An arginine, long and positively charged, sits among the helices of the target, a GIY-YIG nuclease family protein from Lactobacillaceae. The binder is a nanobody (VHH) of 114 residues, with three variable loops, CDR1 to CDR3, on a supporting framework.

Target sequence: MPTFDLKEPIIYKTDYNVETAGQLDNKIREKYVQDQEKRMLLTEYPTVYVINDPIDKKESQYTVYVGETNDIQRRTLQHLDADPKKRDDFFNFKNSKNVSMYVIGHEHFNKSMTLDIENRLMQYLSSVPAVKHLNNRRHNDQNKYYDSTEFDALFDQIWKKLGRNNKRLFPAL

Starting binder sequence: QVQLVETGGGLVQPGGSLRLSCTASGFTVETKSMTWYRQAPGKQRELVAVILKGDNKINYTDSVRGRFTISRDNTKNMVYLQMNSLKPEDTAVYYCNVLTEDSWGQGTQVTVSS

Modelled complex:
């Protein structure tokens, strides 16, 4: 069988607060000043994101929100602007000093794939002992515009790369 | 119907100042998170400033921090962008918008040139 030749997913980690969210597109462009594809895939393309707040000082337990968007800067600002009384699925992350976000991009992402990546991330995270709180996920009724073997390979790369950043939150499974 | 009209643009010398105004109708600016964006020729639109509803938390893009000030006047239903120490790289069309809206008005041209 031919080898599945996927580029690595792009993962950008950032602090999660109003100051950083207002800079997000600029910070991404600065980091990838010589890599136009990475800038485009993170700022102008569908992405999946993971917001995480360690609940304790040892960072052994987390509140986690998984989402997807076509505009990460606006979506992050919308999360920070949300009224928790009206949008309880947008968590109020009270420990704003330690809240961070992973932004995940890939050239093969489309709306159908990002919704399924989001759902599988939530399935995996629900099995992680360190995850104390996790948002509920909406059903995906869209047709699958991707190869399921490609999806599995890409997700494994995403999870592995997330694990390089935080083994407690994204342990080997 | 939500409407936003930007005014106050013009030609200024480097180091000069301008105050942009955004007049809102069809909603109350106090109840919305308000933004200023700008777009220079050949470049993508970029966020300049945001003022969030409720607690009025403010953020600026790094290139304007310390030089620009966003504010709102709820009694006049207006949003402002005070721009000081203007540089040629601030030359752009400036847009006011509600954070949750994707449609854009005509904007107001700011040109910083000797």
């Amino acid at each position: 069988m031919p080898t599945f030749d996927l580029k690595e997913p792009i993962i950008y980690k950032t602090d999660y607060n109003v100051e950083t969210a207002g800079q997000l597109d600029n910070k991404i462009r600065e980091k990838y000043v010589q890599d136009q594809e990475k800038r485009m895939l993170l700022t102008e393309y569908p992405t999946v994101y993971v917001i995480n707040d360690p609940i304790d000082k040892k960072e052994s337990q987390y509140t986690v929100y998984v989402g997807e968007t076509n505009d990460i800067q606006r979506r992050t600002l919308q999360h920070l602007d949300a009224d928790p009384k009206k949008r309880d699925d947008f968590f109020n992350f009270k420990n704003s000093k330690n809240v961070s976000m992973y932004v995940i991009g890939h050239e093969h992402f489309n709306k159908s794939m990002t919704l399924d990546i989001e759902n599988r991330l939530m399935q995996y995270l629900s099995s992680v002992p360190a995850v104390k709180h996790l948002n509920n996920r909406r059903h995906n009724d869209q047709n699958k515009y991707y190869d399921s073997t490609e999806f599995d390979a890409l997700f494994d790369q995403i999870w592995k790369k997330l694990g390089r950043n935080n083994k407690r939150l994204f342990p080997a499974l | 119907q939500v409407q936003l009209v930007e005014t106050g643009g013009g030609l200024v010398q480097p180091g000069g100042s301008l105050r942009l105004s955004c007049t809102a109708s069809g909603f109350t600016v106090e109840t919305k998170s308000m933004t200023w964006y700008r777009q220079a020729p050949g470049k993508q639109r970029e966020l300049v400033a945001v003022i969030l509803k409720g607690d009025n938390k403010i953020n600026y893009t790094d290139s304007v921090r310390g030089r620009f000030t966003i504010s709102r006047d709820n009694t006049k239903n207006m949003v402002y962008l005070q721009m000081n120490s203007l540089k040629p790289e601030d030359t752009a069309v400036y847009y006011c918008n509600v954070l949750t809206e994707d449609s854009w008005g005509q904007g107001t041209q700011v040109t910083v040139s000797s």

Numbering runs sequentially along each chain and follows no antibody scheme. Every structure and every effect on binding here comes from computation, not experiment. Each step makes a substitution in the running best, initially the starting design, which has no reliably predicted position on the target.

Assume Asp102Ser is introduced in the binder's CDR3. Is binding to the target predicted to drop?

Result: Yes, it is predicted to drop. Serine replaces a negative charge with a small hydroxyl group. Neither version can be placed on the target with confidence, so no contact explains the difference.

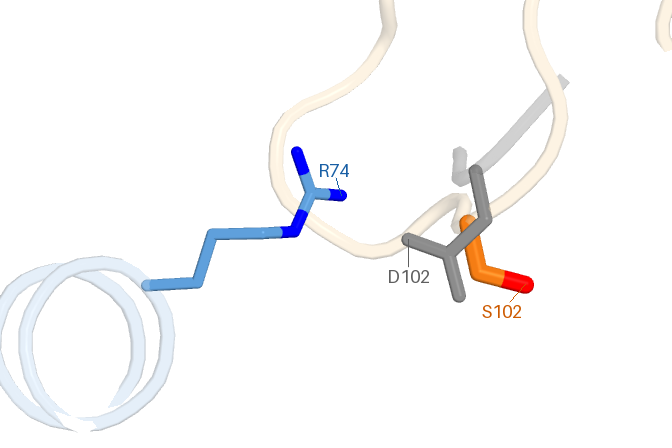
Asp102Ser is shown near target Arg74, with the old side chain gray, the new one orange and the target blue. Dashes in these pictures mark polar contacts in a single prediction; a bond that most other predictions lack is treated as absent in the text.

Will Asp102Asn let the binder engage the target more strongly?

Result: No, less strongly, by prediction. Asparagine keeps roughly the shape of aspartate but is neutral, and the pose remains uncertain. Since both neutral replacements lose ground, the charge at this position may matter.

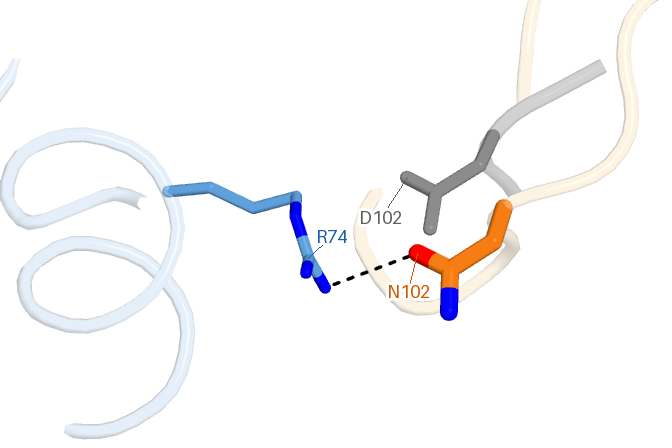
Asp102Asn is shown with target Arg74.

Is Asn59Arg, in CDR2, an upgrade over the running best for binding?

Result: No, it is a predicted downgrade. A short neutral amide becomes a long, positive side chain. With no dependable pose before or after, the cause is unclear, and the starting design stays in place.

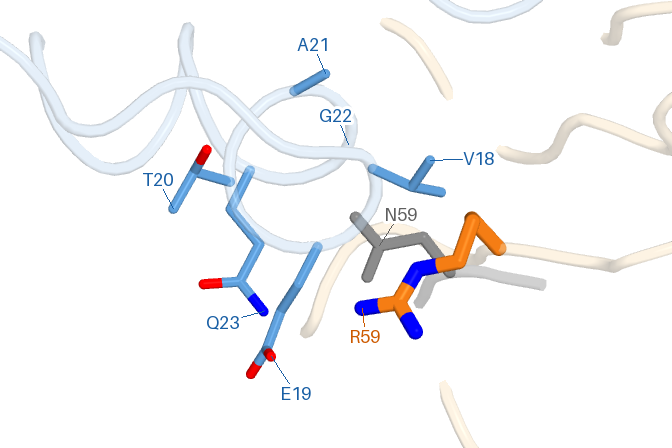
Asn59Arg appears beside the target stretch from Val18 to Gln23.

Suppose Leu52Glu is made in CDR2. Is binding predicted to drop?

Result: No, it is predicted to rise, and Leu52Glu is carried forward. The binder now takes a defined pose, in which its Glu52 forms a salt bridge, a pairing of opposite charges, with target Lys94. Leucine cannot make such a pair. Glu52 also lies near the negative Asp81 of the target, but the benefit of reaching the lysine appears to outweigh that repulsion.

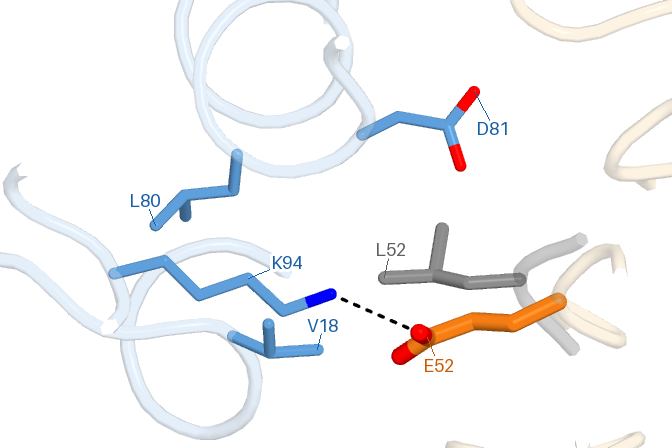
Leu52Glu is shown among target Val18, Leu80, Asp81 and Lys94.

Will Lys57Thr, also in CDR2, give the binder a stronger hold on the target?

Result: No, the predicted hold is far weaker. Binder Lys57 has no consistent partner on the target, yet with threonine the pose becomes uncertain. Direct contacts do not explain this, though a short, branched side chain might alter the shape of the loop.

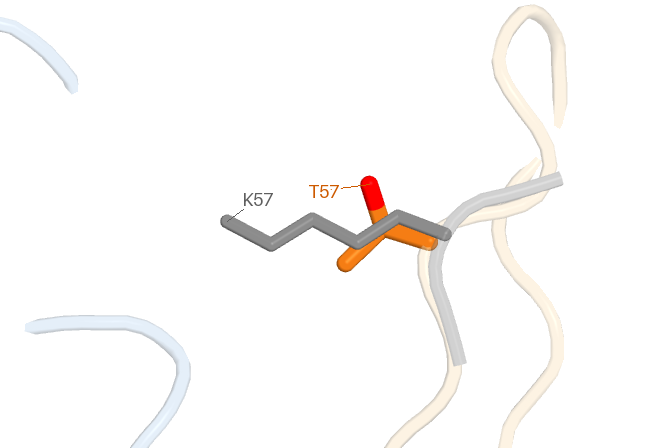
Lys57Thr is shown with no target residue close enough to draw.

Does Leu99Tyr, in CDR3, improve on the running best for binding?

Result: No, it is a large predicted downgrade. Binder Leu99 rests against target Leu77, Gln78 and Asp81, while its backbone hydrogen-bonds to target Arg74 and Gln78. With tyrosine, no reliable pose remains. The ring may be too bulky to fit while the backbone makes those bonds.

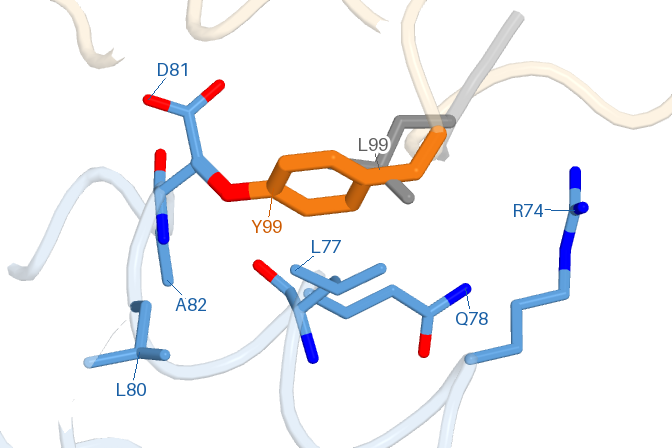
Leu99Tyr is shown with target residues including Arg74, Leu77, Gln78 and Asp81.

Assume Lys53Gln is introduced in CDR2. Is binding expected to fall?

Result: Yes, it is expected to fall. Binder Lys53 donates a hydrogen bond to the backbone of target Asp81. Glutamine can also donate hydrogen bonds, but this variant has no clear placement, which suggests that lysine's reach or positive charge is useful beside the acidic residue.

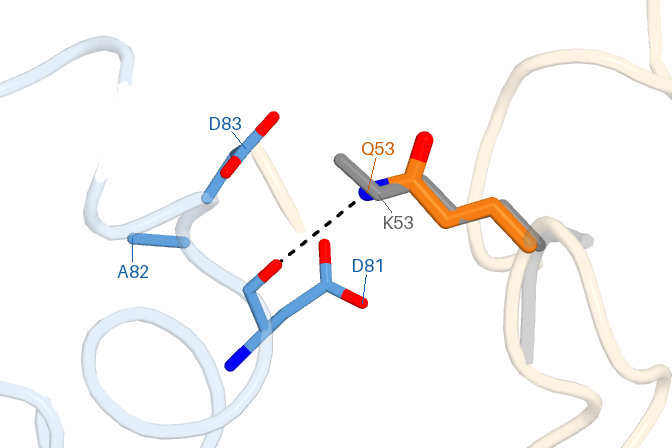
Lys53Gln appears next to target Asp81, Ala82 and Asp83.

Will Lys53Asn let the binder engage the target more strongly?

Result: No, far less strongly in the prediction. The pose in which binder Lys53 bonds to the target backbone again gives way to an uncertain one. Asparagine is neutral like glutamine and shorter still, so the larger loss fits the idea that reach matters.

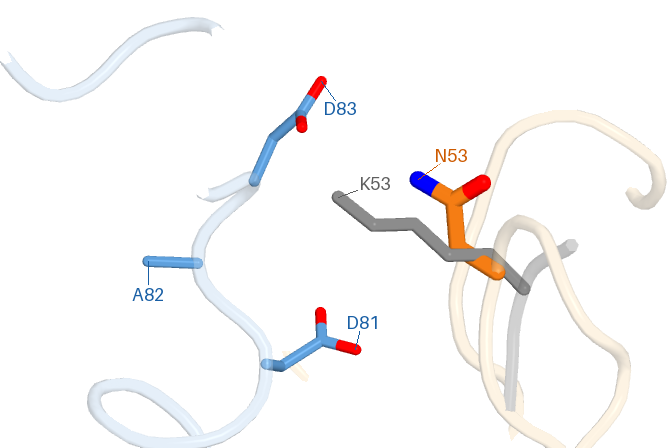
Lys53Asn appears next to target Asp81, Ala82 and Asp83.

Is Leu99Ile an upgrade over the running best?

Result: No, it is a large downgrade in computed binding. Isoleucine matches leucine in size and hydrophobic character but branches closer to the backbone. Where leucine lies against the target helix at Leu77 and Gln78, the isoleucine variant finds no convincing fit, so shape seems to count as well as size.

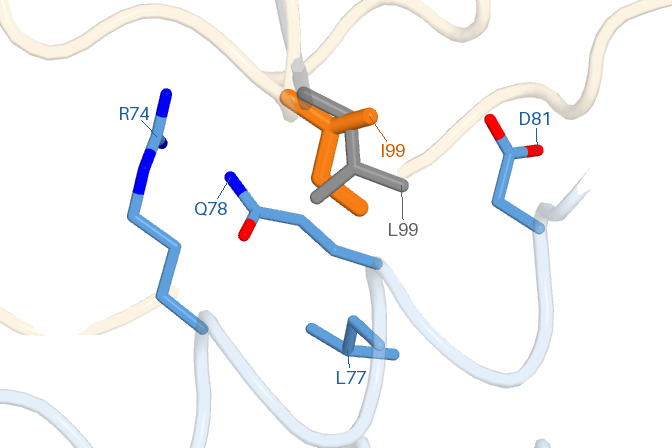
Leu99Ile is laid onto the earlier design's pose, with target Arg74, Leu77, Gln78 and Asp81.

Suppose Thr100Asn is made in CDR3. Is binding predicted to drop?

Result: Yes, it is predicted to drop sharply. Binder Thr100 only grazes target Arg74, Gln78 and Asp81, yet asparagine leaves the complex poorly defined. Such light contacts do not account for the loss. Threonine may instead help set the backbone of neighboring Leu99.

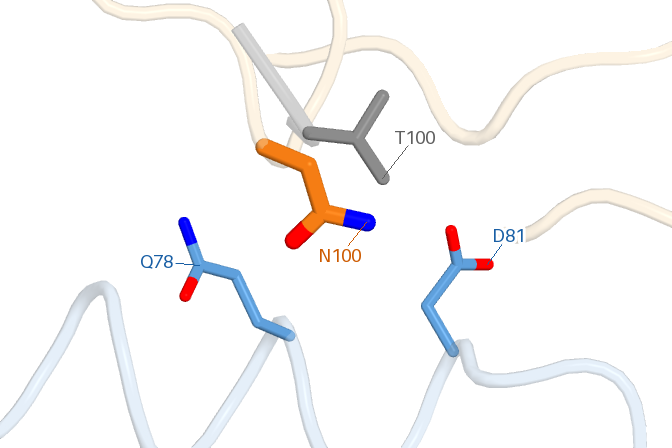
Thr100Asn is shown with target Gln78 and Asp81.

Will Leu99Lys make the binder grip the target more firmly?

Result: No, the modelled grip is far weaker. Lysine could in principle pair with target Asp81, which leucine touches, but no trustworthy pose emerges. A flexible, charged chain probably cannot reproduce leucine's compact packing against target Leu77.

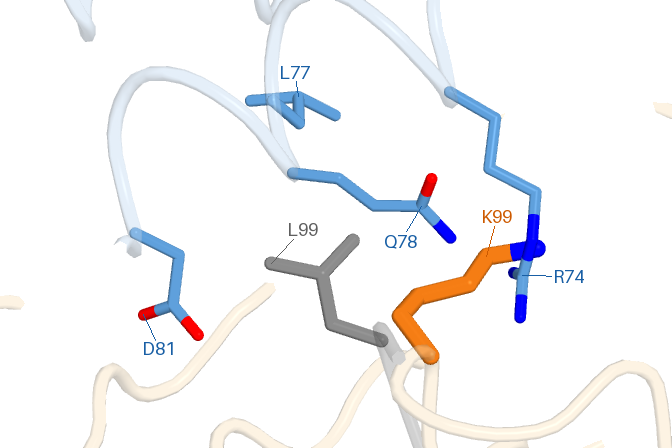
Leu99Lys is laid onto the earlier design's pose, with target Arg74, Leu77, Gln78 and Asp81.

Is Asn59Met, in CDR2, an upgrade over the running best for binding?

Result: Yes, it is a large predicted upgrade, and the running best becomes Leu52Glu + Asn59Met. Asparagine hydrogen-bonds to the backbone of target Val18, whereas methionine lies against target Glu19 and Gly22. Glycine has no side chain and leaves an open patch on the helix, which plausibly suits flexible, nonpolar methionine better than asparagine or the arginine tried in the starting design.

Contacts also shift elsewhere. Binder Arg65 gains a salt bridge with target Glu19, and binder Asn97 a hydrogen bond to target Arg74. These gains seem to help offset two costs: binder Thr61 loses its hydrogen bond to target Asn26, and binder Asp62 comes near the like charge of target Glu19.

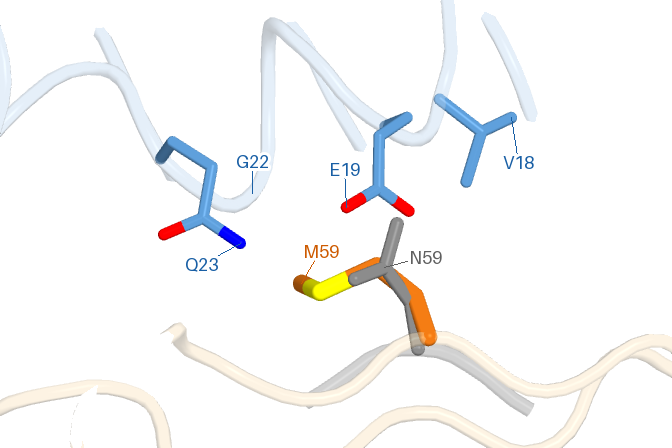
Asn59Met is shown with target Val18, Glu19, Gly22 and Gln23.

Assume Asp55Gly is introduced in CDR2. Is binding predicted to weaken?

Result: Yes, it is predicted to weaken. Neither residue keeps a contact with the target, and binder Thr61 even gains hydrogen bonds to target Gln23 and Asn26. The contacts leave the loss unexplained, although glycine may make the loop too flexible.

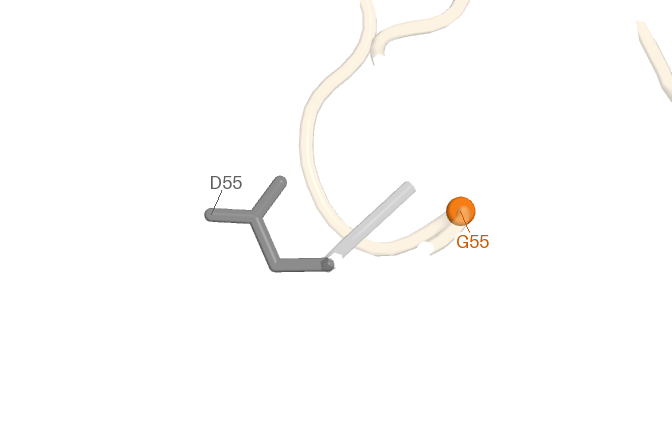
Asp55Gly is shown with the old binder laid onto the new pose and no target residue near enough to draw.

Will Val50Leu, in CDR2, let the binder engage the target more strongly?

Result: Yes, more strongly, by prediction, and Val50Leu joins the running best. Valine makes no lasting contact, while leucine, one carbon longer, just reaches target Leu77. Binder Asp62 also gains a hydrogen bond to target Gln23. The benefit may come from the light hydrophobic contact, a small adjustment of the pose, or both.

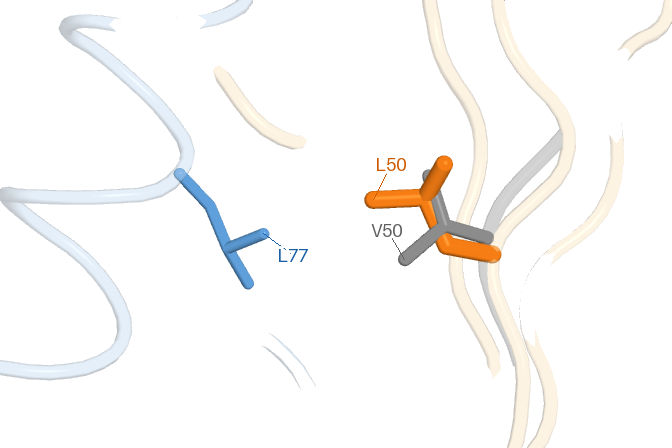
Val50Leu is shown with target Leu77.

Does Thr100Tyr improve on the running best for binding?

Result: No, it is a large predicted downgrade. Where threonine only brushes the target, tyrosine presses against target Gln78 and Asp81 and hydrogen-bonds to the Gln78 backbone. However, the hydrogen bonds from binder Asp62 to target Gln23 and from binder Asn97 to target Arg74 disappear. The ring seems to win local contact at the expense of the wider fit.

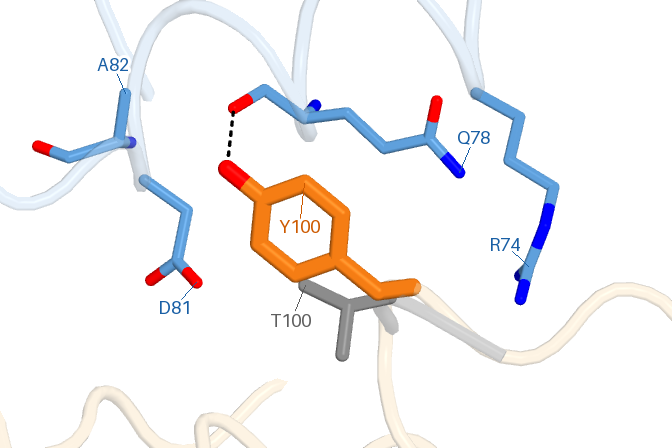
Thr100Tyr appears among target Arg74, Gln78, Asp81 and Ala82.

Suppose Asp102Glu is made in CDR3. Is binding predicted to drop?

Result: No, it is predicted to stay about level, and the running best keeps Asp102. Both acids make only glancing contact with target Arg74. This fits a preference for negative charge here, though serine and asparagine were tested in the starting design, so the comparison is indirect.

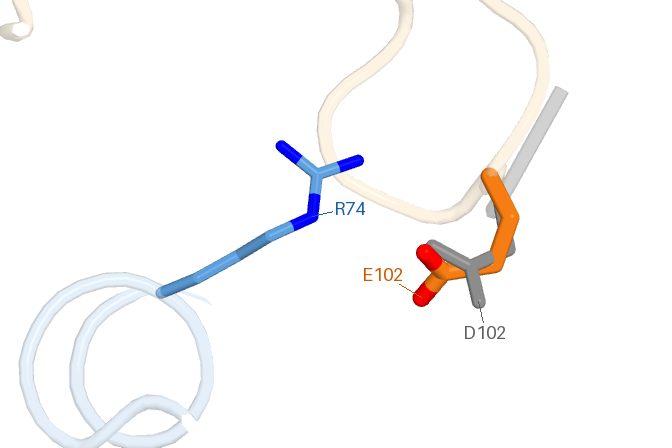
Asp102Glu is shown with target Arg74.

Will Glu52Asp give the binder a stronger hold on the target?

Result: No, the predicted hold is far weaker. Aspartate keeps the charge but is one carbon shorter, and it loses the salt bridge with target Lys94 while sitting near the negative Asp81 of the target. Binder Asp62 also loses its hydrogen bond to target Gln23 and its salt bridge with target Lys27, although binder Thr61 regains a bond to target Asn26. The acid apparently helps only when it can reach the lysine.

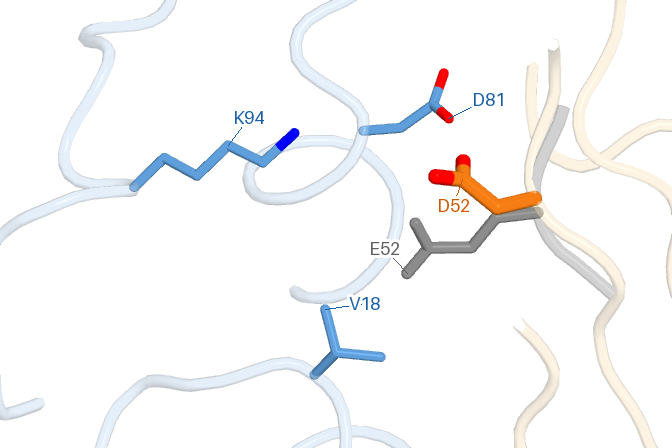
Glu52Asp is shown with target Val18, Asp81 and Lys94.

The best design overall is Val50Leu + Leu52Glu + Asn59Met, which is predicted to bind far better than the starting design and has a confidently modelled interface.

Final binder sequence: QVQLVETGGGLVQPGGSLRLSCTASGFTVETKSMTWYRQAPGKQRELVALIEKGDNKIMYTDSVRGRFTISRDNTKNMVYLQMNSLKPEDTAVYYCNVLTEDSWGQGTQVTVSS

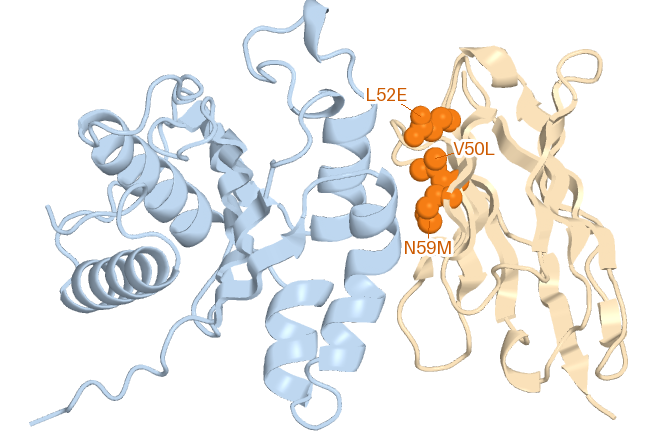
The whole final complex shows the target in pale blue and the binder in pale orange, with the side chains that differ from the start as orange spheres.

The predictions favor a binder that spans two helical patches of this target. On the patch from target Arg74 to Asp81, binder Leu99 supplies both packing and backbone hydrogen bonds. Target Arg74 is also held by binder Tyr37 and Asn97 and by the backbones of binder Val98 and Glu101. Target Asp81 takes a hydrogen bond from binder Ser33 and a salt bridge from binder Lys53. Here the favored binder side chains are leucine at 99, a long positive one at 53, a hydrophobic one at 50 that reaches target Leu77, and an acid at 52 long enough to meet nearby target Lys94.

On the other patch, the predictions favor flexible, nonpolar methionine at binder position 59, over target Glu19 and Gly22. The binder's framework contributes too: Leu47 covers target Gly22, Arg65 pairs with target Glu19, Asp62 pairs with target Lys27, Tyr60 and Asp62 hydrogen-bond to target Gln23, and Gln44 bonds to target Arg29 and Thr43. No step varies these framework residues, so their individual worth is untested.

The changes to avoid in the binder, by prediction, are an aromatic, charged or differently branched residue at 99, neutral amides at 53, a shorter acid at 52 and arginine at 59. The predictions also favor keeping Asp55, Lys57, Thr100 and an acid at 102, even though these residues touch the target lightly or not at all.